# Substitutions in a minibinder against V-type proton ATPase subunit F

The target is subunit F of the V-type proton ATPase from Schizosaccharomyces pombe, part of the central stalk of this rotary proton pump. The site considered here spans strands, helices and the loops between them. The binder is a helical minibinder of 65 residues.

Target sequence: MSSQSYRERTLVSVIGDDDTVTGMLLAGTGQVNENGDKNFFIITQKTTDEQIAEAFDDYTTKRKDIAIVLINQFAAERIRDRIENHVQAFPAVLEIPSKDDPYDPEKDSILRRVRKIIGE

Starting binder sequence: DDEAEKEIKEAVKKLEKLGLKDLAEEAIQEKEIINEVIKDEAAKEFVLEGLVKRFQAIIEEEENQ

Co-folded model of the target and the binder:
């Protein structure tokens, strides 16, 4: 069990705006398998919160080959409850800035968890 | 890479002193995954530096209460 799980998770997925996803694809994270399944998801003006949540659930729960989900913090805000309900150690969920929306540690779910442990 | 690993080790020790052992273990696991999965050195450094800064911000906030 433990010695095999790490080898099965080889991909870094990205959920975010076009600039963020494109930058990480250039860094070598992107994959499209033979069925056309992408490990990245681009958010546009037409994208609904439910579509973001479905991509997140796909990468975190349905697929077993993703080690890390990188997600723009603005998108994480749109699906915050889903991110907070993700309690498994893998995949890791990392909230990252976008070009127009700098990272705000007050919004990150990990800081909220720390505050509960320490009593705020 | 030596700098990022050193900074993560320091962050892990501080997180453990703050009673945040689960978070310390997450930091170690995330570092190991990033090193294994991302092959481009520039992208790896970018993500590792982000990880370090994220945990350093948490530590600073808890130490400066």
């Amino acid at each position: 069990m433990s010695s095999q799980s790490y080898r099965e998770r080889t991909l870094v997925s990205v959920i975010g705006d076009d600039d963020t996803v494109t930058g990480m694809l250039l860094a070598g994270t992107g994959q499209v398998n033979e069925n056309g399944d992408k490990n990245f998801f681009i958010i546009t003006q037409k994208t609904t919160d439910e579509q973001i949540a479905e991509a997140f659930d796909d990468y975190t729960t349905k697929r077993k080959d993703i080690a890390i989900v990188l997600i723009n913090q603005f998108a994480a805000e749109r699906i915050r409850d889903r991110i907070e309900n993700h309690v498994q150690a893998f995949p890791a969920v990392l909230e990252i800035p976008s070009k127009d929306d700098p990272y705000d540690p007050e919004k990150d779910s990990i800081l909220r968890r720390v505050r509960k442990i320490i009593g705020e | 890479d030596d700098e990022a690993e050193k900074e993560i080790k320091e962050a892990v020790k501080k997180l453990e002193k703050l009673g945040l052992k689960d978070l310390a273990e997450e930091a170690i696991q995330e570092k190991e995954i990033i090193n294994e999965v991302i092959k481009d050195e520039a992208a790896k450094e970018f993500v590792l530096e982000g990880l370090v800064k994220r945990f350093q911000a948490i530590i600073e906030e808890e130490e400066n209460q």

All structures and binding changes here come from computational prediction, and none is measured. Each variant is built on the current lead, the best design so far, and compared with it. Substitutions are always in the binder.

## E26W/R54Y/E61Y

All told, the E26W/R54Y/E61Y variant is predicted to bind the target about as well as the starting design. Aromatic rings replace charged side chains at Glu26 in the binder's second helix and at Arg54 and Glu61 in its third. Neither design can be placed reliably on the target, so there are no contacts to interpret. The starting design remains the current lead.

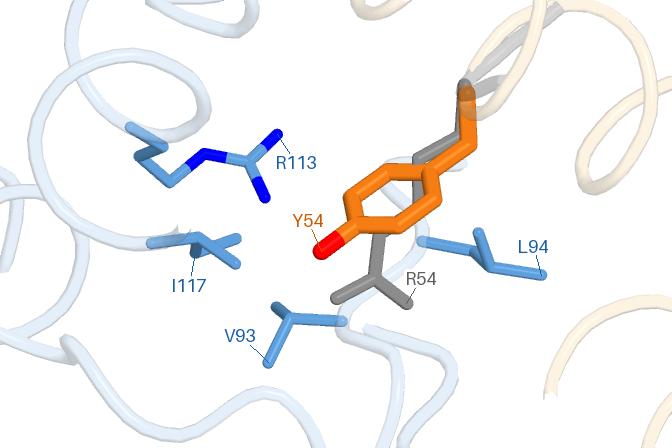
R54Y near target Val93, Leu94, Arg113 and Ile117, with the old binder laid onto the new pose; the old side chain is gray, the new one orange and the target's residues blue. These views use one predicted model apiece and draw its polar contacts as dashes; some don't hold up in repeat predictions, and the text doesn't count them.

## E26D/Q29I/I58L

E26D/Q29I/I58L is likely a wash for predicted binding. In the binder's second helix, an acid shortens and a polar glutamine becomes hydrophobic. In the third, Ile58 becomes leucine, which has the same size but branches farther from the backbone. The binding mode stays uncertain, and nothing is kept.

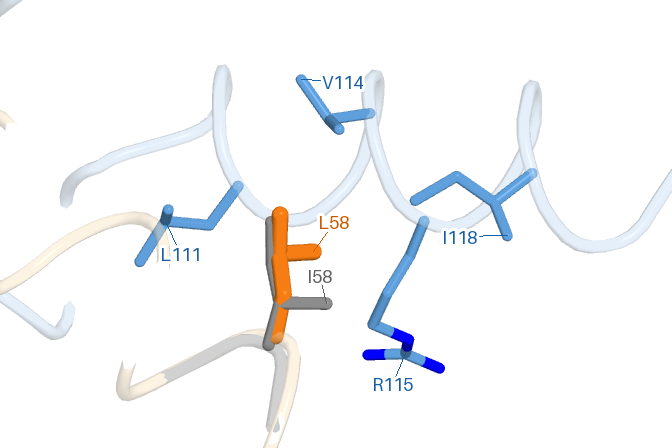
I58L beside target Leu111, Val114, Arg115 and Ile118, with the old binder superimposed on the new pose.

## I33E/E36W/E61D

Applied to this binder, I33E/E36W/E61D is predicted to be detrimental to binding, though with some doubt. The second helix trades a hydrophobe for an acid and, a turn away, an acid for tryptophan, while Glu61 in the third shortens. Without a dependable pose for either design, the probable loss has no structural explanation. The current lead stands.

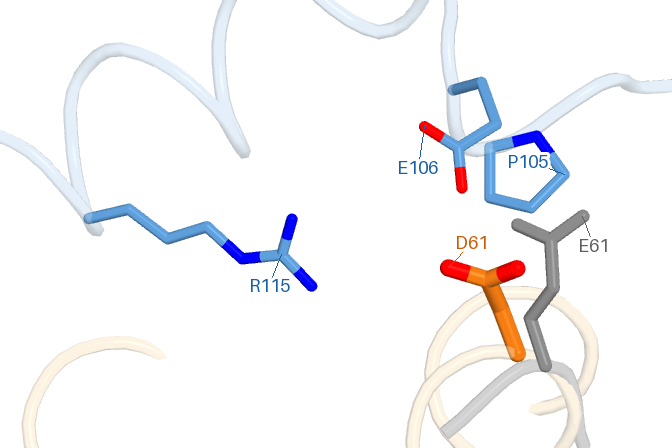
E61D with target Pro105, Glu106 and Arg115, the old binder overlaid on the new pose.

## L23V

Now, when it comes to L23V, predicted binding stays about where it was. Leu23, early in the binder's second helix, becomes smaller while remaining hydrophobic. The binder still has no well-defined position on the target, and leucine stays.

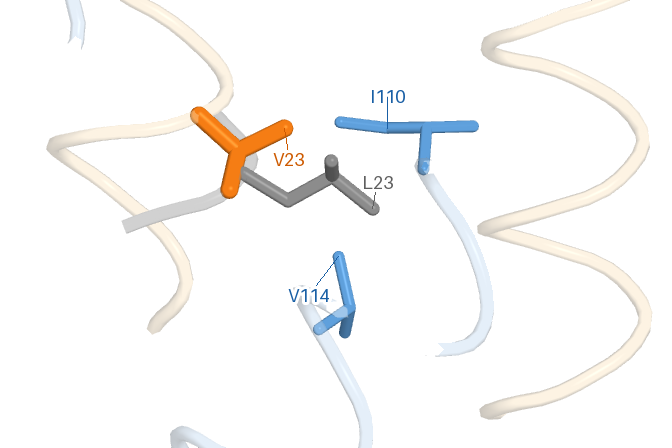
L23V with target Ile110 and Val114.

## L23I/V37L/D40N

All told, the L23I/V37L/D40N variant is expected to bind much as the current lead does. These are conservative substitutions: two hydrophobes in the second helix change shape, and Asp40 in the following loop loses its charge. The pose remains unresolved, and the set is dropped.

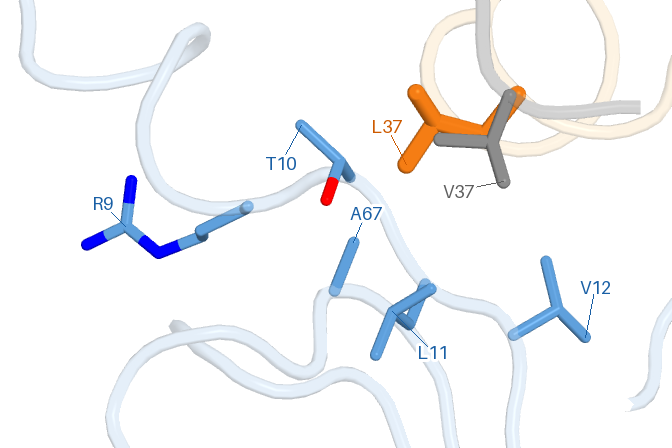
V37L among target Arg9, Thr10, Leu11, Val12 and Ala67.

## E36F/V37R/D40Y

E36F/V37R/D40Y is likely a setback for predicted binding. Around the end of the binder's second helix, two acids become aromatic and a small hydrophobe becomes a long, positive arginine. Either bulk or charge could be responsible, but the poses are too uncertain to tell. None of these substitutions is carried forward.

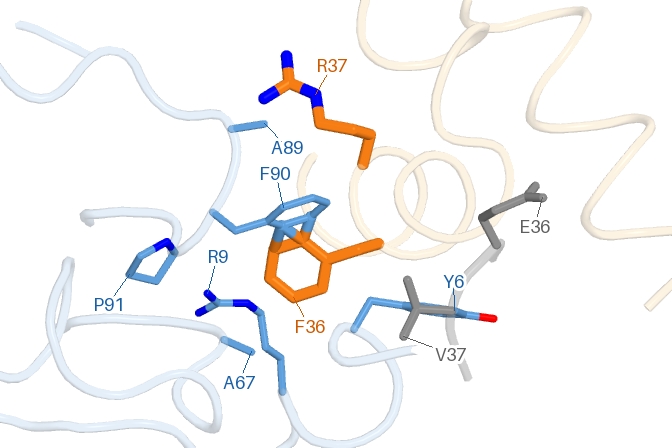
V37R and E36F near target Tyr6, Arg9, Ala67 and Phe90, with the old binder laid onto the new pose.

## I58V

Applied to this binder, I58V is predicted to be beneficial for binding the target. Removing a single carbon from the third helix turns an uncertain complex into a well-defined one, in which binder Val58 rests against Ile110 and Val114 on a target helix.

Valine keeps isoleucine's hydrophobic, beta-branched character in a smaller volume. A reasonable inference is that the helices have little room between them here, which also fits the lack of gain in the variant containing Leu58. I58V becomes the current lead.

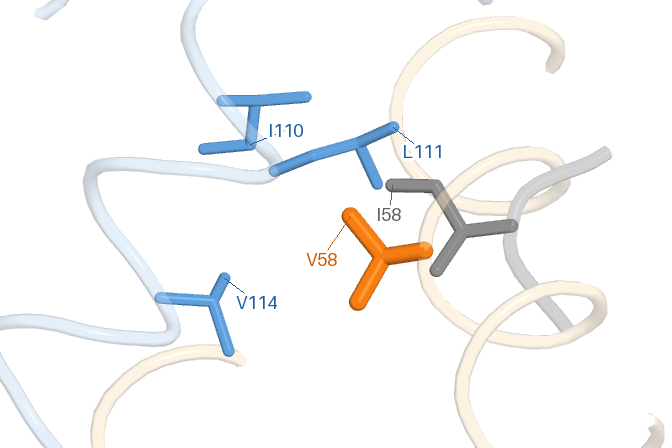
I58V against target Ile110, Leu111 and Val114.

## V37L/F46W/E61Y

With V37L/F46W/E61Y, modelled binding to the target gets better. In the binder's second helix, Val37 touches target Val12 and Thr29, whereas Leu37 touches Thr10 and Val12. In the third helix, Trp46 keeps phenylalanine's contacts with target Met24 and Pro97 and extends to Ile96. Binder Glu61 only grazes target Leu111 and Arg115, but Tyr61 lies against both, and against Val114 too.

Elsewhere, binder Ile33 shifts from target Ala67 to Phe90, binder Leu20 leaves target Val114, and binder Lys39 loses a backbone hydrogen bond with target Ala27. Broader coverage of nonpolar surface plausibly outweighs these losses, though no single substitution can take the credit. V37L and E61Y both appear in earlier neutral variants, so the surrounding sequence may matter. All three join the current lead.

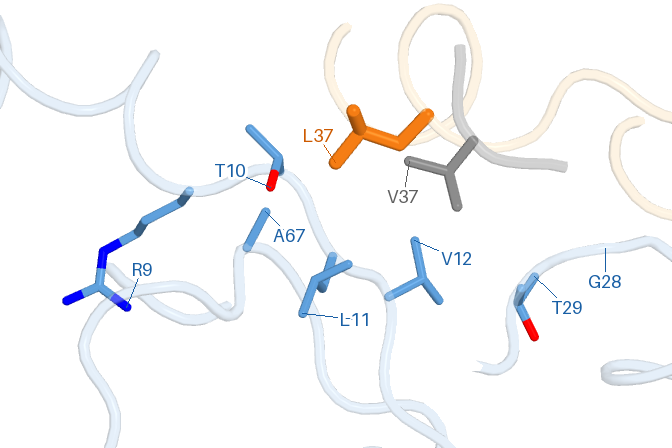
V37L with nearby target residues, including Thr10, Val12, Thr29 and Ala67.

## R54K

All told, the R54K variant is predicted to bind the target far more strongly. In the binder's third helix, Arg54 hydrogen-bonds to the backbone of target Val93 and leans on Leu94 and Ile110. It also forms a salt bridge with target Asp108, but sits close to the positive charge of target Arg113.

Lys54 preserves the hydrogen bond and the packing while losing both charge interactions, and binder Glu62 gains contact with target Val114. Relief of repulsion may therefore be worth more here than the salt bridge. Lys54 is carried forward.

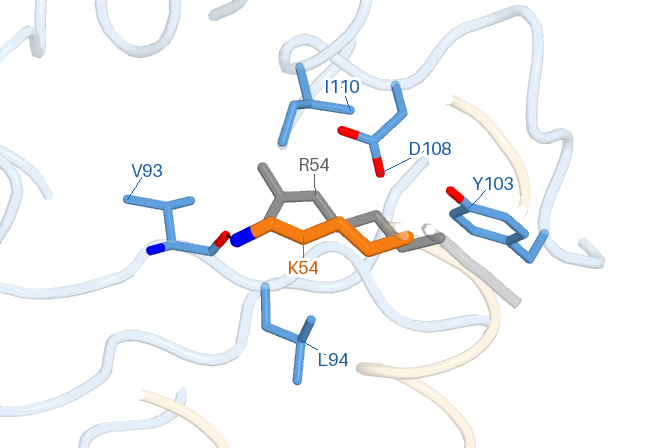
R54K among target Val93, Leu94, Tyr103, Asp108 and Ile110.

## I33Y/K54H/A57W

I33Y/K54H/A57W is likely a major setback for predicted binding. In the current lead, Ile33 fits against target Ile68 and Phe90, Lys54 reaches the backbone of target Val93, and Ala57 meets target Pro105. With rings at all three positions, the binder no longer settles into a reliable pose.

Tyrosine or tryptophan may crowd the interface, and histidine may be too short for lysine's hydrogen bond, but these possibilities cannot be separated. The variant is set aside.

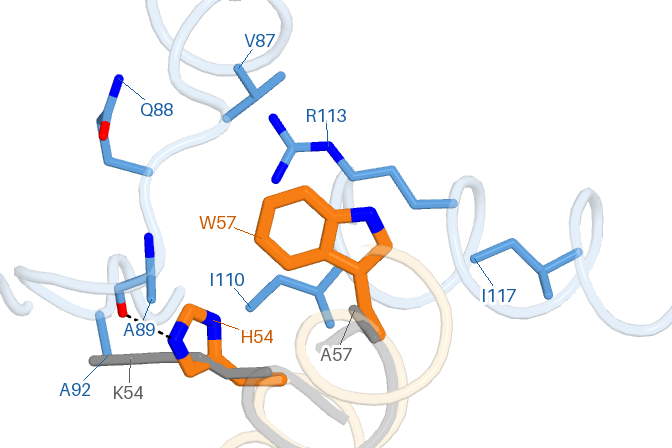
K54H and A57W with target residues including Val87, Ala92, Ile110 and Arg113, the old binder superimposed on the new pose.

## I34V

Applied to this binder, I34V is predicted to be neutral for binding the target. Ile34, in the binder's second helix, sits against target Ile68, which the shorter valine only brushes. Meanwhile, binder Leu51 picks up target Leu94. Either the weakened contact matters little or the new one may offset it. The current lead keeps Ile34.

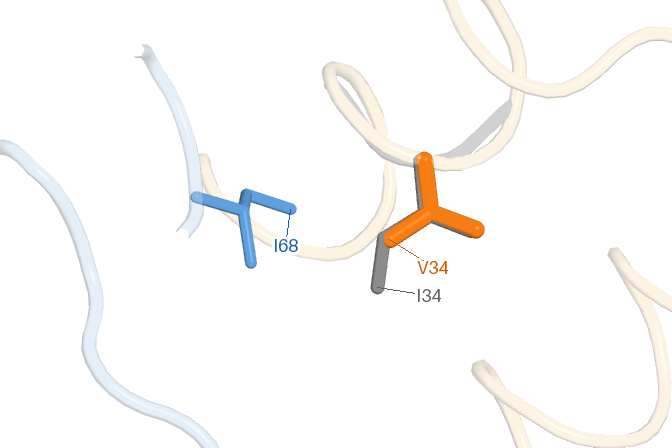
I34V beside target Ile68.

## V58I

Now, when it comes to V58I, computed binding gets much worse. Binder Val58 nestles against target Ile110 and Val114, and restoring isoleucine leaves the whole pose uncertain despite the other accepted substitutions.

This exchange has now been isolated in both directions, in different backgrounds, and valine is favored each time. That strengthens the inference of a tight size limit. Val58 stays.

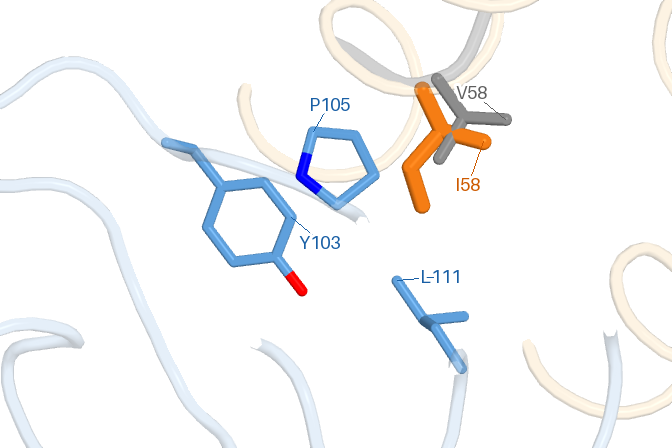
V58I near target Tyr103, Pro105 and Leu111, with the old binder overlaid on the new pose.

## E26Q/A43V/G50I

All told, the E26Q/A43V/G50I variant is expected to bind the target more strongly. In the binder's third helix, Gly50 hardly reaches target Leu94, whereas Ile50 engages Leu94, Ile96, Pro97 and Tyr103. Binder Val43 presses against target Met24 and Ala27, which alanine only skims. In the second helix, Glu26 gives up a salt bridge with target Arg113, and Gln26 makes only glancing contact with target Ile110.

Binder Leu23, Gln29 and Val47 also lose their contacts with target Ile117, Phe90 and Leu70, respectively. Filling hydrophobic space seems to outweigh these costs, and replacing glycine generally steadies a helix, but the individual contributions are unknown. All three substitutions enter the current lead.

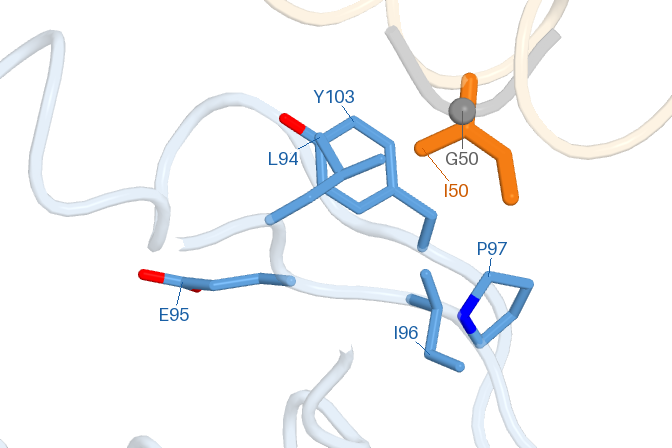
G50I with target Leu94, Glu95, Ile96, Pro97 and Tyr103.

## K54R

K54R is likely a wash for predicted binding. Like lysine, binder Arg54 bonds to the backbone of target Val93 and touches Ile110. It adds contact with target Leu94 and the salt bridge to Asp108, while binder Val47 and Glu62 regain target Leu70 and Val114, respectively.

Arginine is much less favorable than lysine in the earlier background, but this time it is not close to target Arg113. That supports the idea that repulsion caused the earlier penalty. The extra contacts bring no clear gain, and Lys54 remains.

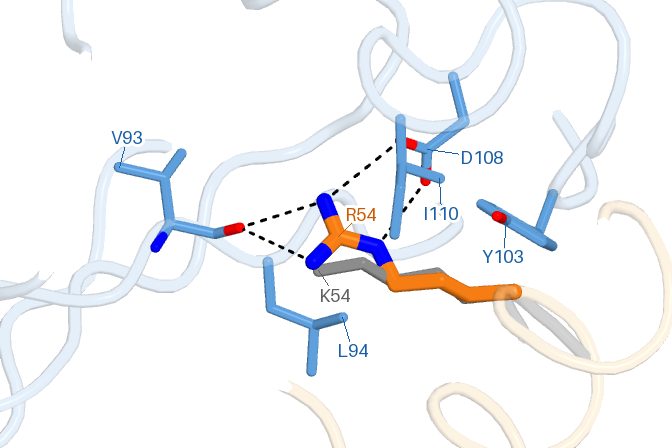
K54R among target Val93, Leu94, Tyr103, Asp108 and Ile110.

## L23I/D40N/K54R

Applied to this binder, L23I/D40N/K54R is predicted to be neutral for binding. Binder Leu23 touches target Ile110, while Ile23 also reaches Arg113, Val114 and Ile117. In the binder's loop, Asn40 meets target Ala27 just as aspartate does. Binder Arg54 again keeps lysine's contacts and adds target Leu94 and Asp108, and Leu94 exchanges binder Ile50 for Leu51 as a neighbor.

The contacts do not explain why this broader packing fails to help. The current lead is unchanged.

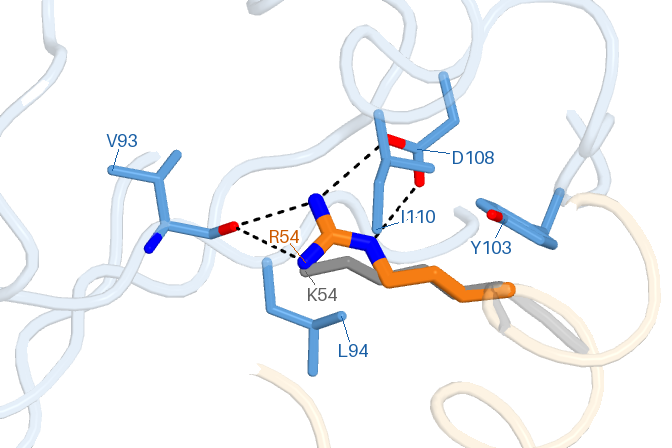
K54R in the triple variant, with target Val93, Leu94, Tyr103, Asp108 and Ile110.

## The resulting design

The best design overall carries E26Q/V37L/A43V/F46W/G50I/R54K/I58V/E61Y. It is predicted to bind far better than the starting design, and its interface is modelled with confidence.

Final binder sequence: DDEAEKEIKEAVKKLEKLGLKDLAEQAIQEKEIINELIKDEAVKEWVLEILVKKFQAVIEYEENQ

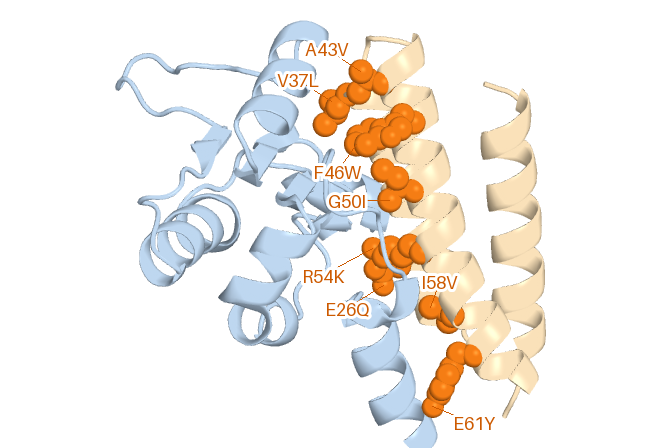
The whole final complex, with the target pale blue, the binder pale orange and the side chains that differ from the start as orange spheres.

## What this target wants from a binder

The predictions favor a largely hydrophobic face centered on the binder's third helix. The clearest evidence concerns positions 58 and 54. Position 58 favors a compact valine against target Ile110 and Val114. Position 54 suits a long hydrogen-bond donor that reaches the backbone of target Val93 while staying clear of Arg113. Lysine does this, whereas arginine matches it only in the later background.

Other preferences come from grouped substitutions and are less certain. Along the third helix, they are valine at 43 against target Met24 and Ala27, tryptophan at 46 over Met24, Ile96 and Pro97, isoleucine at 50 among Leu94, Ile96, Pro97 and Tyr103, and tyrosine at 61 along Leu111, Val114 and Arg115. The second helix adds aliphatic support, with Leu37 on target Thr10 and Val12, and the original Ile33 on target Tyr6, Ala67, Ile68 and Phe90.

The predictions disfavor isoleucine at 58, rings placed together at 33, 54 and 57, and the bulky E36F/V37R/D40Y combination. Salt bridges to target Asp108 and Arg113 appear dispensable. What the models favor most is hydrophobic side chains sized to the available space, with no like charges forced together.